# Designing a nanobody against a divalent cation tolerance protein

The target was a periplasmic divalent cation tolerance protein from Enterobacterales, possibly a single domain of it.

Target sequence: MIIILCTTPKDMSIVLNLTKTLLHHKLAACITLLQEARSFYYWGNALKEQDELQLLIKTRSSLKEAVLNTIQQLHPYKVPEFLVLPIIDGEPNYLSWMQSVLRKH

Starting nanobody (VHH): QVQLVESGGGLVQAGGSLRLSCAASGFTSGITWMHWYRQAPGKEREWVAAIIPKNGITHYADSVKGRFTISRDNAKNTVYLQMNSLKPEDTAVYYCNVKVRVNPRGVDSYWGQGTQVTVSA

Structure prediction before any mutation:
């Protein structure tokens, strides 16, 4: 099991489209939205700041590429954040529930 | 920099139809999402529909699904909202919004001035 970190612009229509698509296709068991994020990075020689929304996409490792393909079709960024964190352990009933709702791929 | 001009609003009876247009000008090559929003008097602005110009994928708010259709003409940098089976609760100022890539990892948001739609009972 993995968590995928993915940020979006501060626009709920983009979040709703991503989350509904991933959940409908059973590519994620749960997606948690954190509404308050600010990202800092350099672009060229300029420090950029932008307000963003942070998605935590909870899914199976074998679905990683299908999730990535969906994000690339729908995400407004050319290079969206897509960081994969392993779930080392969890409560067994919650992990079993995740497996039961995810696509059998 | 992108400029947006909405048109096509007006007064219509319930059950009627209107077609809104939003023409984009300026730096339009970076447009990655196009939206329609609306704001009724005394209410917060709410999202209505979206289209991704590059692949034509559309998405709708539940309140308008089946009645409204968003479309685009990429050659004219124009997005449309076909509104059918209009109801008095659709009365609002309708705003066009676009997301424009400013770098590979970010977008800016641009708004039009809005066009009034009034649906009489």
């Amino acid at each position: 099991m993995i968590i995928i970190l993915c940020t979006t612009p501060k626009d709920m229509s983009i979040v709703l489209n991503l989350t509904k698509t991933l959940l409908h296709h059973k590519l994620a068991a749960c997606i948690t939205l954190l509404q308050e994020a600010r990202s800092f990075y350099y672009w060229g020689n300029a420090l950029k700041e932008q307000d963003e929304l942070q998605l935590l996409i909870k899914t199976r490792s074998s679905l990683k590429e299908a999730v990535l393909n969906t994000i690339q079709q729908l995400h407004p960024y050319k290079v969206p954040e897509f960081l994969v964190l392993p779930i080392i352990d969890g409560e067994p009933n919650y992990l079993s529930w995740m497996q039961s709702v995810l696509r059998k791929h | 920099q992108v400029q947006l001009v909405e048109s096509g609003g007006g007064l219509v009876q319930a059950g009627g139809s209107l077609r809104l247009s939003c023409a984009a000008s300026g730096f339009t090559s970076g447009i990655t999402w196009m939206h329609w929003y609306r704001q009724a008097p005394g209410k917060e602005r709410e999202w209505v529909a979206a289209i991704i110009p590059k692949n034509g994928i559309t998405h709708y708010a539940d309140s308008v699904k089946g009645r409204f259709t968003i479309s685009r003409d990429n050659a004219k940098n124009t997005v449309y909202l076909q509104m059918n089976s209009l109801k008095p609760e659709d009365t609002a100022v309708y705003y066009c919004n676009v997301k424009v890539r400013v770098n590979p990892r970010g977008v800016d948001s641009y708004w039009g001035q809005g066009t009034q739609v009034t649906v009489s009972a």

The site on the target combined helical residues (S13, I14, N17, Q72 to L74), strand residues (Y41, W43, Q50) and loops (P9, D11, H75 to V79). Numbering runs sequentially along each chain, following no antibody scheme, and residues not labelled as the target's belong to the binder.

All structures and changes in binding described here were computed, and none was measured. Each design was built on and compared with the current lead, initially the starting nanobody.

## W33Q/H59Y

W33 in CDR1 lay against target I14, N17, L74 and P76 and hydrogen-bonded to the L74 backbone. H59 in CDR2 touched target N17. The model suggested tighter binding, and this design became the lead.

Q33 retained the hydrogen bond and the P76 contact, Y59 still met N17, and D62 gained a salt bridge to target K20. Tryptophan's bulk was apparently dispensable.

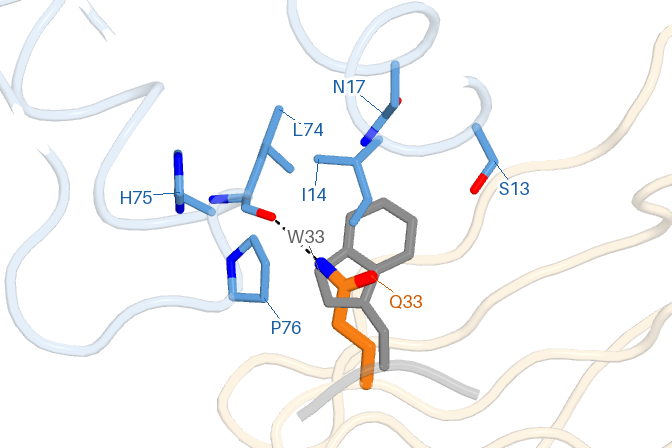
W33Q, with the old side chain in gray, the new one in orange, and target residues including I14, N17, L74 and P76 in blue. Each close-up shows one of several predicted models, with close polar atoms joined by dashes; some don't hold up in repeat predictions, and the text doesn't count them.

## N55I/R105K

N55 in CDR2 hydrogen-bonded to the backbone of target Q73. R105 in CDR3 touched target Y41, bonded to Q50 through its backbone and paired with E52. Together, the substitutions badly hurt predicted binding.

No reliable complex emerged. Isoleucine has no polar side chain to replace asparagine's, which may have contributed.

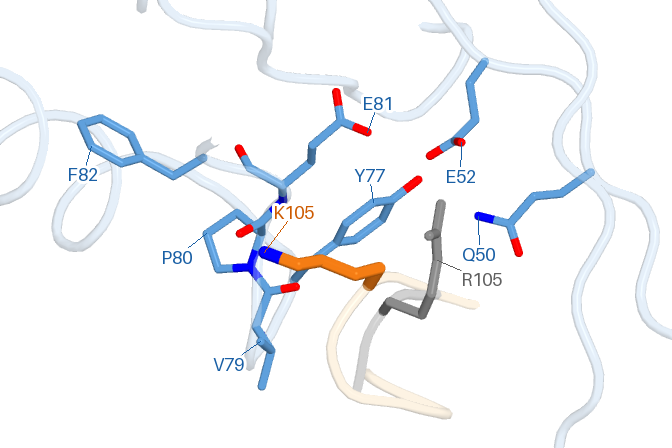
R105K, overlaid on the earlier design's pose, near target Q50, E52 and Y77.

## R101Y/G106S

In CDR3, R101 hydrogen-bonded to the backbone of target P76 and lay against K78, while G106 only grazed target Q50 and Y77. Predicted binding increased, and both substitutions were kept.

Y101 rested on target Y77 and K78, and S106 remained peripheral. Removing a positive charge beside a lysine plausibly helped.

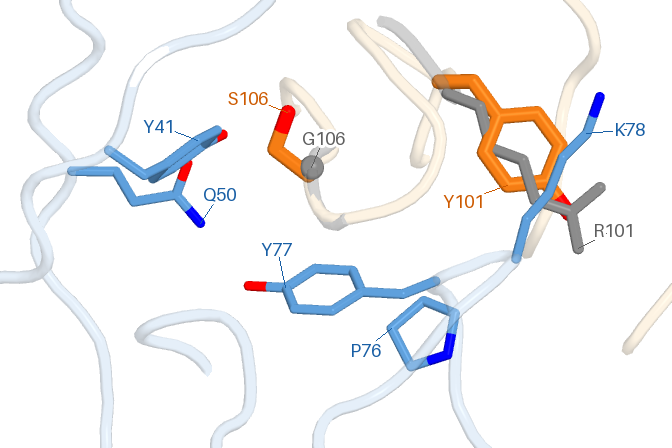
R101Y/G106S beside target Y41, Q50, P76, Y77 and K78.

## Y101D/S106L

Y101 contacted target Y77 and K78, whereas S106 brushed Y41, Q50 and Y77. The computed verdict was much worse.

The nanobody had no convincing placement. Aspartate might have complemented K78, but losing the ring or crowding position 106 may have outweighed that.

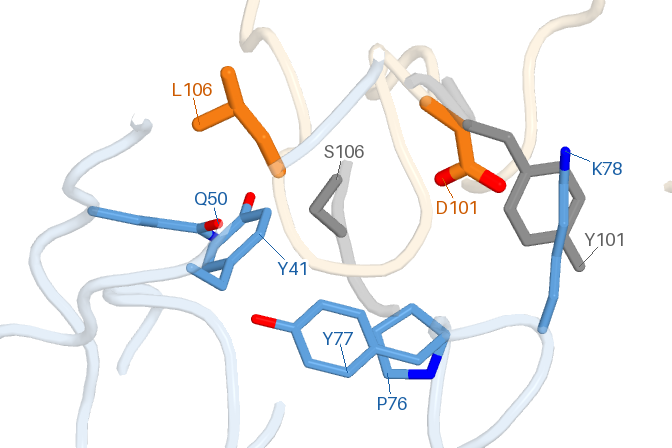
Y101D/S106L near target Y41, Q50, Y77 and K78.

## Y59H/K99Y/V100E/P104D

Y59 touched target N17. In CDR3, K99 formed a salt bridge with target D11, V100 had no steady partner, and P104 lay against target W43, K78 and V79, pairing backbones with the last two. The modeled complex indicated stronger binding, and all four substitutions entered the lead.

Y99 hydrogen-bonded to target D11 and reached I14, H59 touched N17 and L74, and framework W47 gained N17. D104 preserved proline's contacts, E100 stayed unengaged, and Y101 lost target Y77. Broader packing and a more negative loop near K78 could both have helped.

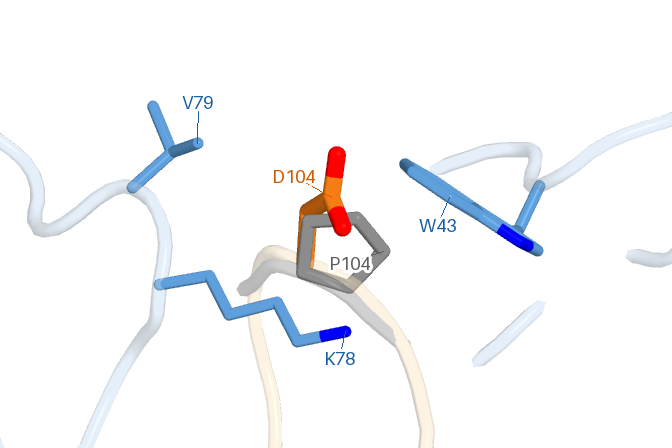
P104D beside target W43, K78 and V79.

## T32Y/Q33D/I52N/D104F

T32 (CDR1) and Q33 hydrogen-bonded to the target backbone at P76 and L74, respectively. I52 (CDR2) rested on target L74, and D104 on W43, K78 and V79. These changes greatly harmed predicted binding.

The model found no dependable pose. With both CDR1 hydrogen bonds and a hydrophobic contact at risk, no single cause stood out.

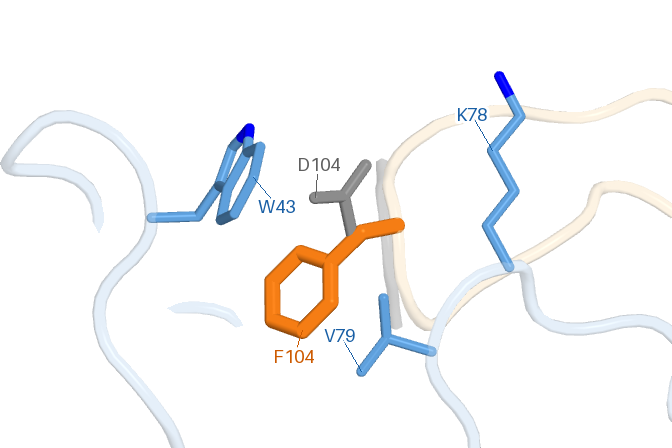
D104F near target W43, K78 and V79.

## H35Y/V107M

H35, at the end of CDR1, skimmed target S13 and I14. V107 in CDR3 nestled against target P9, P76 and Y77. Computed binding dropped steeply.

The complex was left uncertain. Both replacements were larger, so crowding was a possible cause.

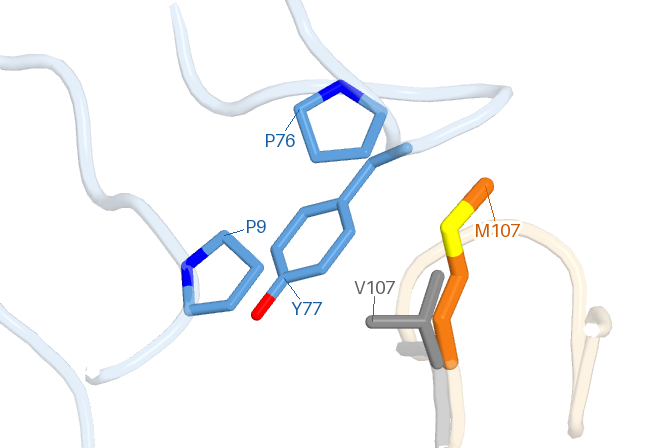
V107M near target P9, P76 and Y77.

## T32I/I52T/N97K/N103G

T32 bonded to the backbone of target P76, and I52 met L74. In CDR3, N97 barely reached target D11, while N103 hydrogen-bonded to target Y41 and lay against W43. The prediction came out far worse.

No pose was trustworthy. Two side-chain hydrogen bonding groups disappeared at positions 32 and 103, and a lysine near D11 evidently could not compensate.

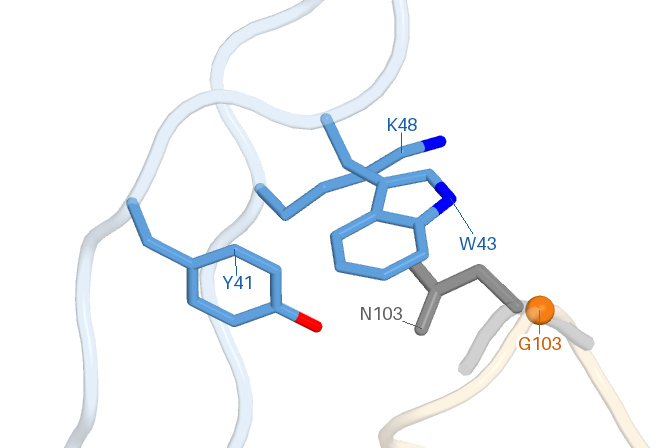
N103G near target Y41, W43 and K48.

## H59R/S106I

H59 contacted target N17 and L74, and S106 sat lightly by Y41, Q50 and Y77. Modeling pointed to much looser binding.

R59 hydrogen-bonded to target N17 but left L74, and W47 lost N17. I106 pressed on target Q50, while R105 lost its backbone bond there and touched Y41 instead. Bulk at 106 may have displaced the loop.

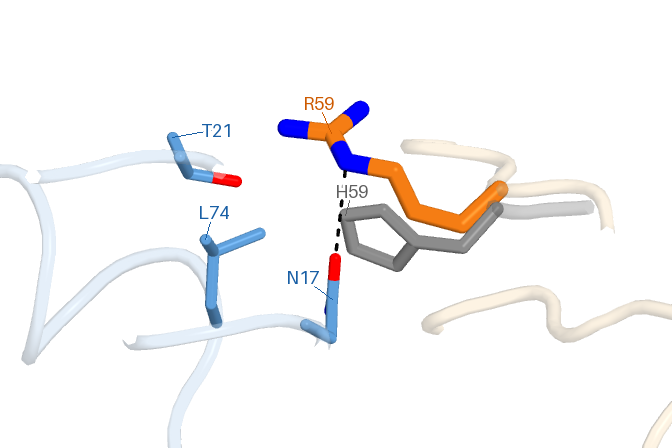
H59R beside target N17, T21 and L74.

## I52H/H59S/N103V/D104I

I52 and H59 shared target L74, with H59 also touching N17. N103 engaged target Y41 and W43, and D104 met W43, K78 and V79. This combination severely damaged predicted binding.

No credible arrangement was found, perhaps because the helical and strand contacts were disturbed together.

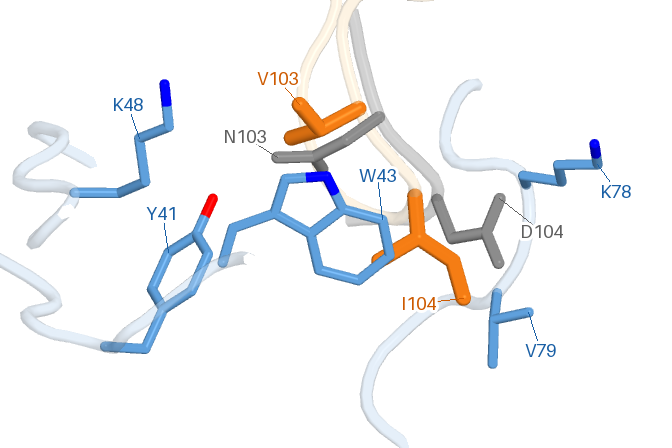
N103V/D104I near target Y41, W43, K78 and V79.

## Y101I/S106A

Y101 leaned on target K78, and S106 made only glancing contacts. Predicted binding decreased.

I101 had no steady partner, and A106 remained marginal. D104 gained a salt bridge to target K78 and R105 touched Y41, but these apparently did not offset the lost tyrosine packing.

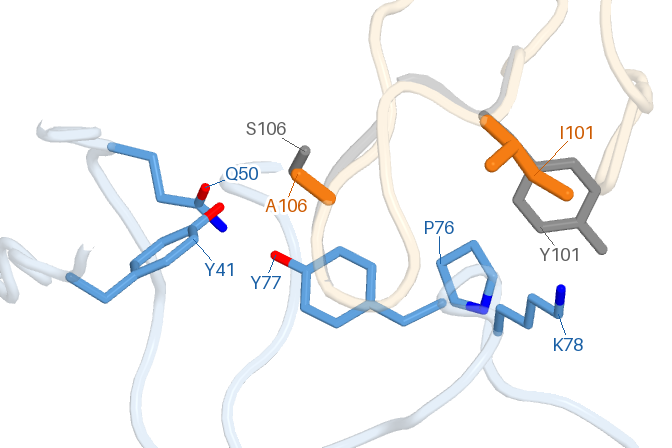
Y101I/S106A near target Q50, Y77 and K78.

## Q33H/Y101S/D104P/V107I

Q33 engaged target L74 and P76, Y101 met K78, D104 adjoined W43, K78 and V79, and V107 touched P9, P76 and Y77. The computed call was worse.

H33, P104 and I107 preserved most contacts, and S101 hydrogen-bonded to target K78. Other contacts shifted: H59 gained a hydrogen bond to target N17, while framework Y37 lost one to S13 and W47 left N17. These mixed changes did not clearly explain the decline.

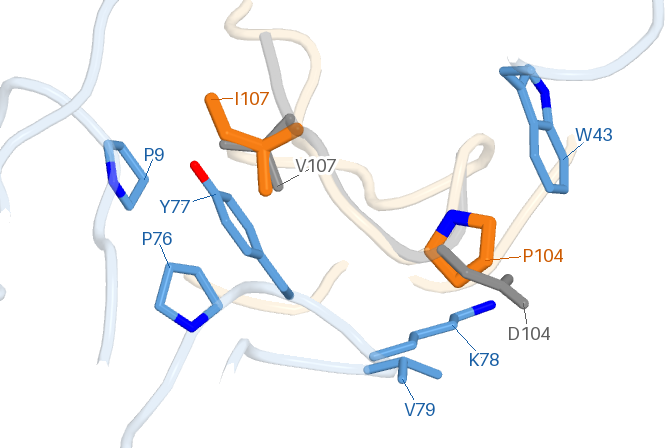
D104P/V107I beside target P9, W43, P76, Y77, K78 and V79.

## K54R/N55L/N103Q/R105N

K54 (CDR2) and N55 hydrogen-bonded to the target backbone at Q72 and Q73. N103 bonded to target Y41, and the R105 backbone to Q50. The model suggested far weaker binding.

It could not place the nanobody with confidence. Leucine removed a polar group, and glutamine's extra length may have misplaced another.

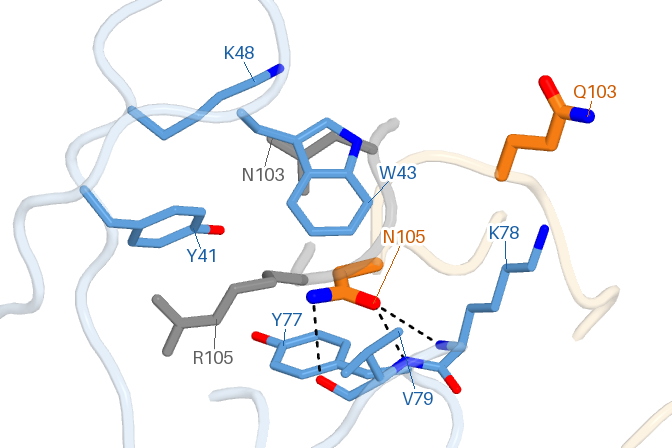
N103Q/R105N near target Y41, W43, Y77 and V79.

## A50G/K54V

A50 in CDR2 grazed target N17, while K54 bonded to the Q72 backbone and lay along Q73. The pair hurt predicted binding.

Neither replacement held a steady contact. Valine probably lacked the reach and the hydrogen bond donor that lysine supplied.

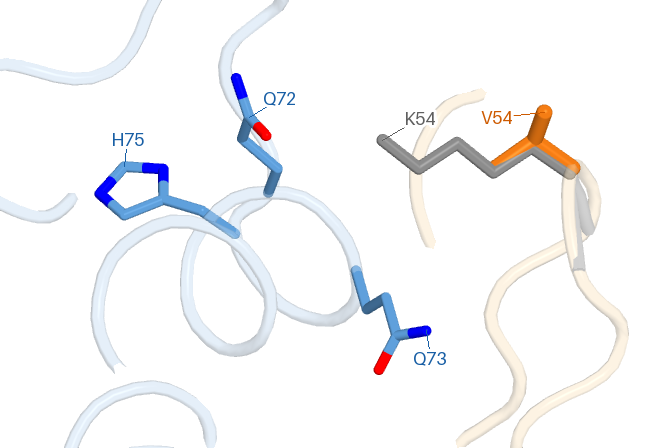
K54V near target Q72, Q73 and H75.

## Y99Q/N103V

Y99 hydrogen-bonded to target D11 and touched I14, and N103 engaged Y41 and W43. Computed binding fell sharply.

No well-defined complex remained. Glutamine offered less packing surface and valine no side-chain hydrogen bond, so either could have contributed.

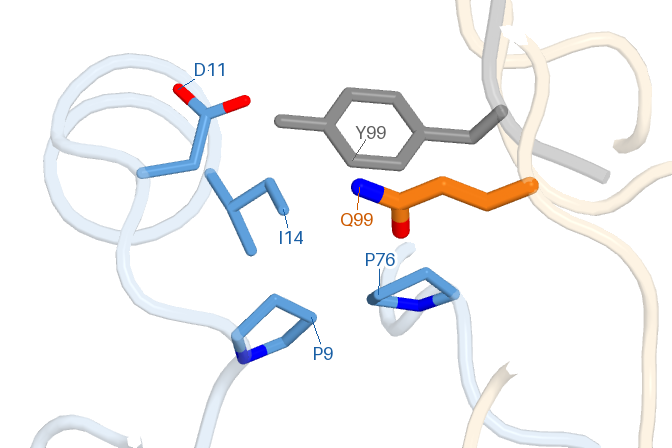
Y99Q near target P9, D11, I14 and P76.

## Y101R/D104E

Y101 and D104 both touched target K78, with D104 also contacting W43 and V79. The predicted result was much worse.

E104 kept those contacts and added a salt bridge to K78, but R101 brought a positive charge close to that same lysine, and W47 lost target N17. Repulsion was a likely cost, consistent with the earlier gain when arginine was replaced.

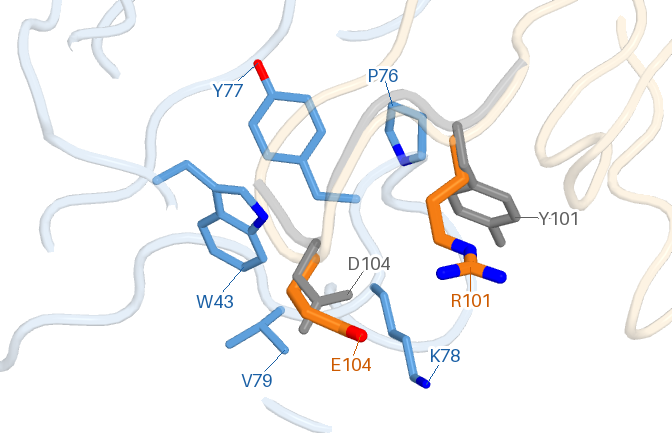
Y101R/D104E beside target W43, Y77, K78 and V79.

## I52F/I57V/Y101Q/D104G

I52 and I57 in CDR2 both rested on target L74. Y101 met target K78, and D104 paired with the backbone of K78 and V79. Modeling indicated greatly loosened binding.

The pose was unreliable. Altered packing around L74 and a more flexible CDR3 were both possible causes.

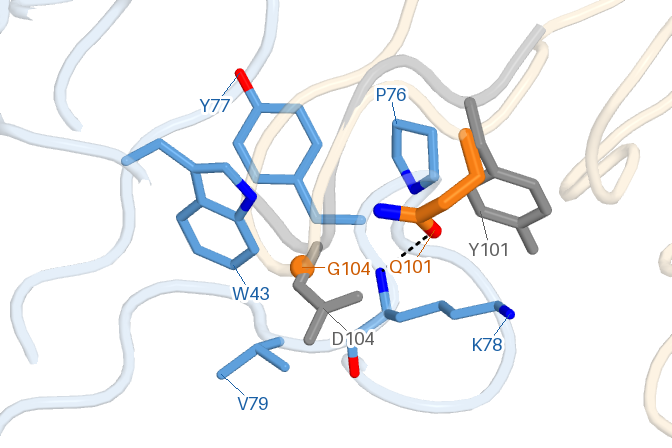
Y101Q/D104G near target W43, Y77, K78 and V79.

## I52L/N103A

I52 touched target L74, and N103 bonded to Y41 while contacting W43. These modest chemical changes cost predicted binding heavily.

L52 still met L74 and A103 still met W43, but the hydrogen bond to Y41 was gone. Its loss was the clearest suspect, although leucine's different shape could also have mattered.

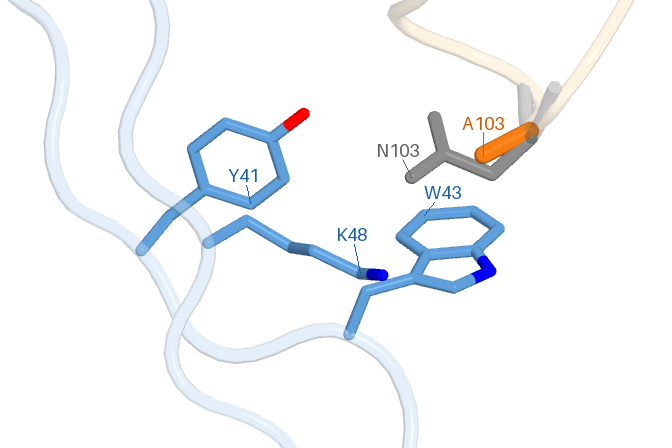
N103A beside target Y41, W43 and K48.

## I52Y/Y101Q

I52 lay against target L74, and Y101 against K78. Predicted binding showed a large decrease.

No binding mode could be trusted. A ring at 52 may have been too bulky, while position 101 again lost its tyrosine.

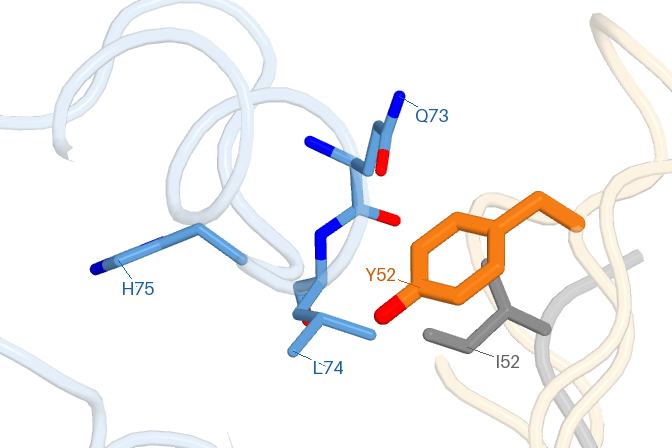
I52Y near target Q73, L74 and H75.

## The final design

The best design overall came from Y59H/K99Y/V100E/P104D. Relative to the start it carried W33Q/K99Y/V100E/R101Y/P104D/G106S, with position 59 back at histidine. Its interface was confidently modeled, and its predicted binding was far better than the starting nanobody's.

Final sequence: QVQLVESGGGLVQAGGSLRLSCAASGFTSGITQMHWYRQAPGKEREWVAAIIPKNGITHYADSVKGRFTISRDNAKNTVYLQMNSLKPEDTAVYYCNVYEYVNDRSVDSYWGQGTQVTVSA

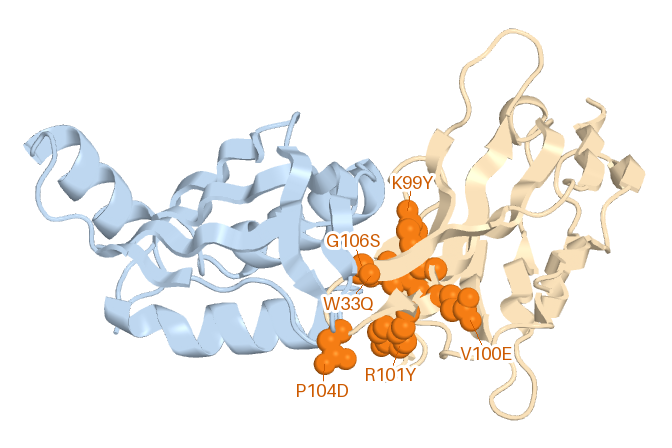
The whole final complex, with the target in pale blue, the binder in pale orange, and side chains that differ from the start as orange spheres.

## What this target wants from a binder

Substitutions always came in groups, so preferences at single positions remain inferences.

Around target Q72 to P76, the predictions favored polar side chains that reached the backbone (T32, Q33, K54 and N55), with I52, I57 and H59 packed around target L74. At target D11 and I14, they favored Y99, which combined hydrogen bonding with packing, supported by framework Y37 and W47 at S13.

In the rest of CDR3, they favored an uncharged aromatic at 101 against target K78, and a short amide at 103 for target Y41 and W43. Position 104 paired with the target backbone at K78 and V79, with aspartate in the best design, while the R105 backbone held target Q50. Serine at 106 and valine at 107 kept that end of the loop compact.

The predictions argued against positive charge beside target K78, bulk at 106, and hydrophobic replacements for the hydrogen-bonding residues at 54 and 55. Above all, they favored keeping I52 and N103, since every design that changed either was predicted to bind far worse.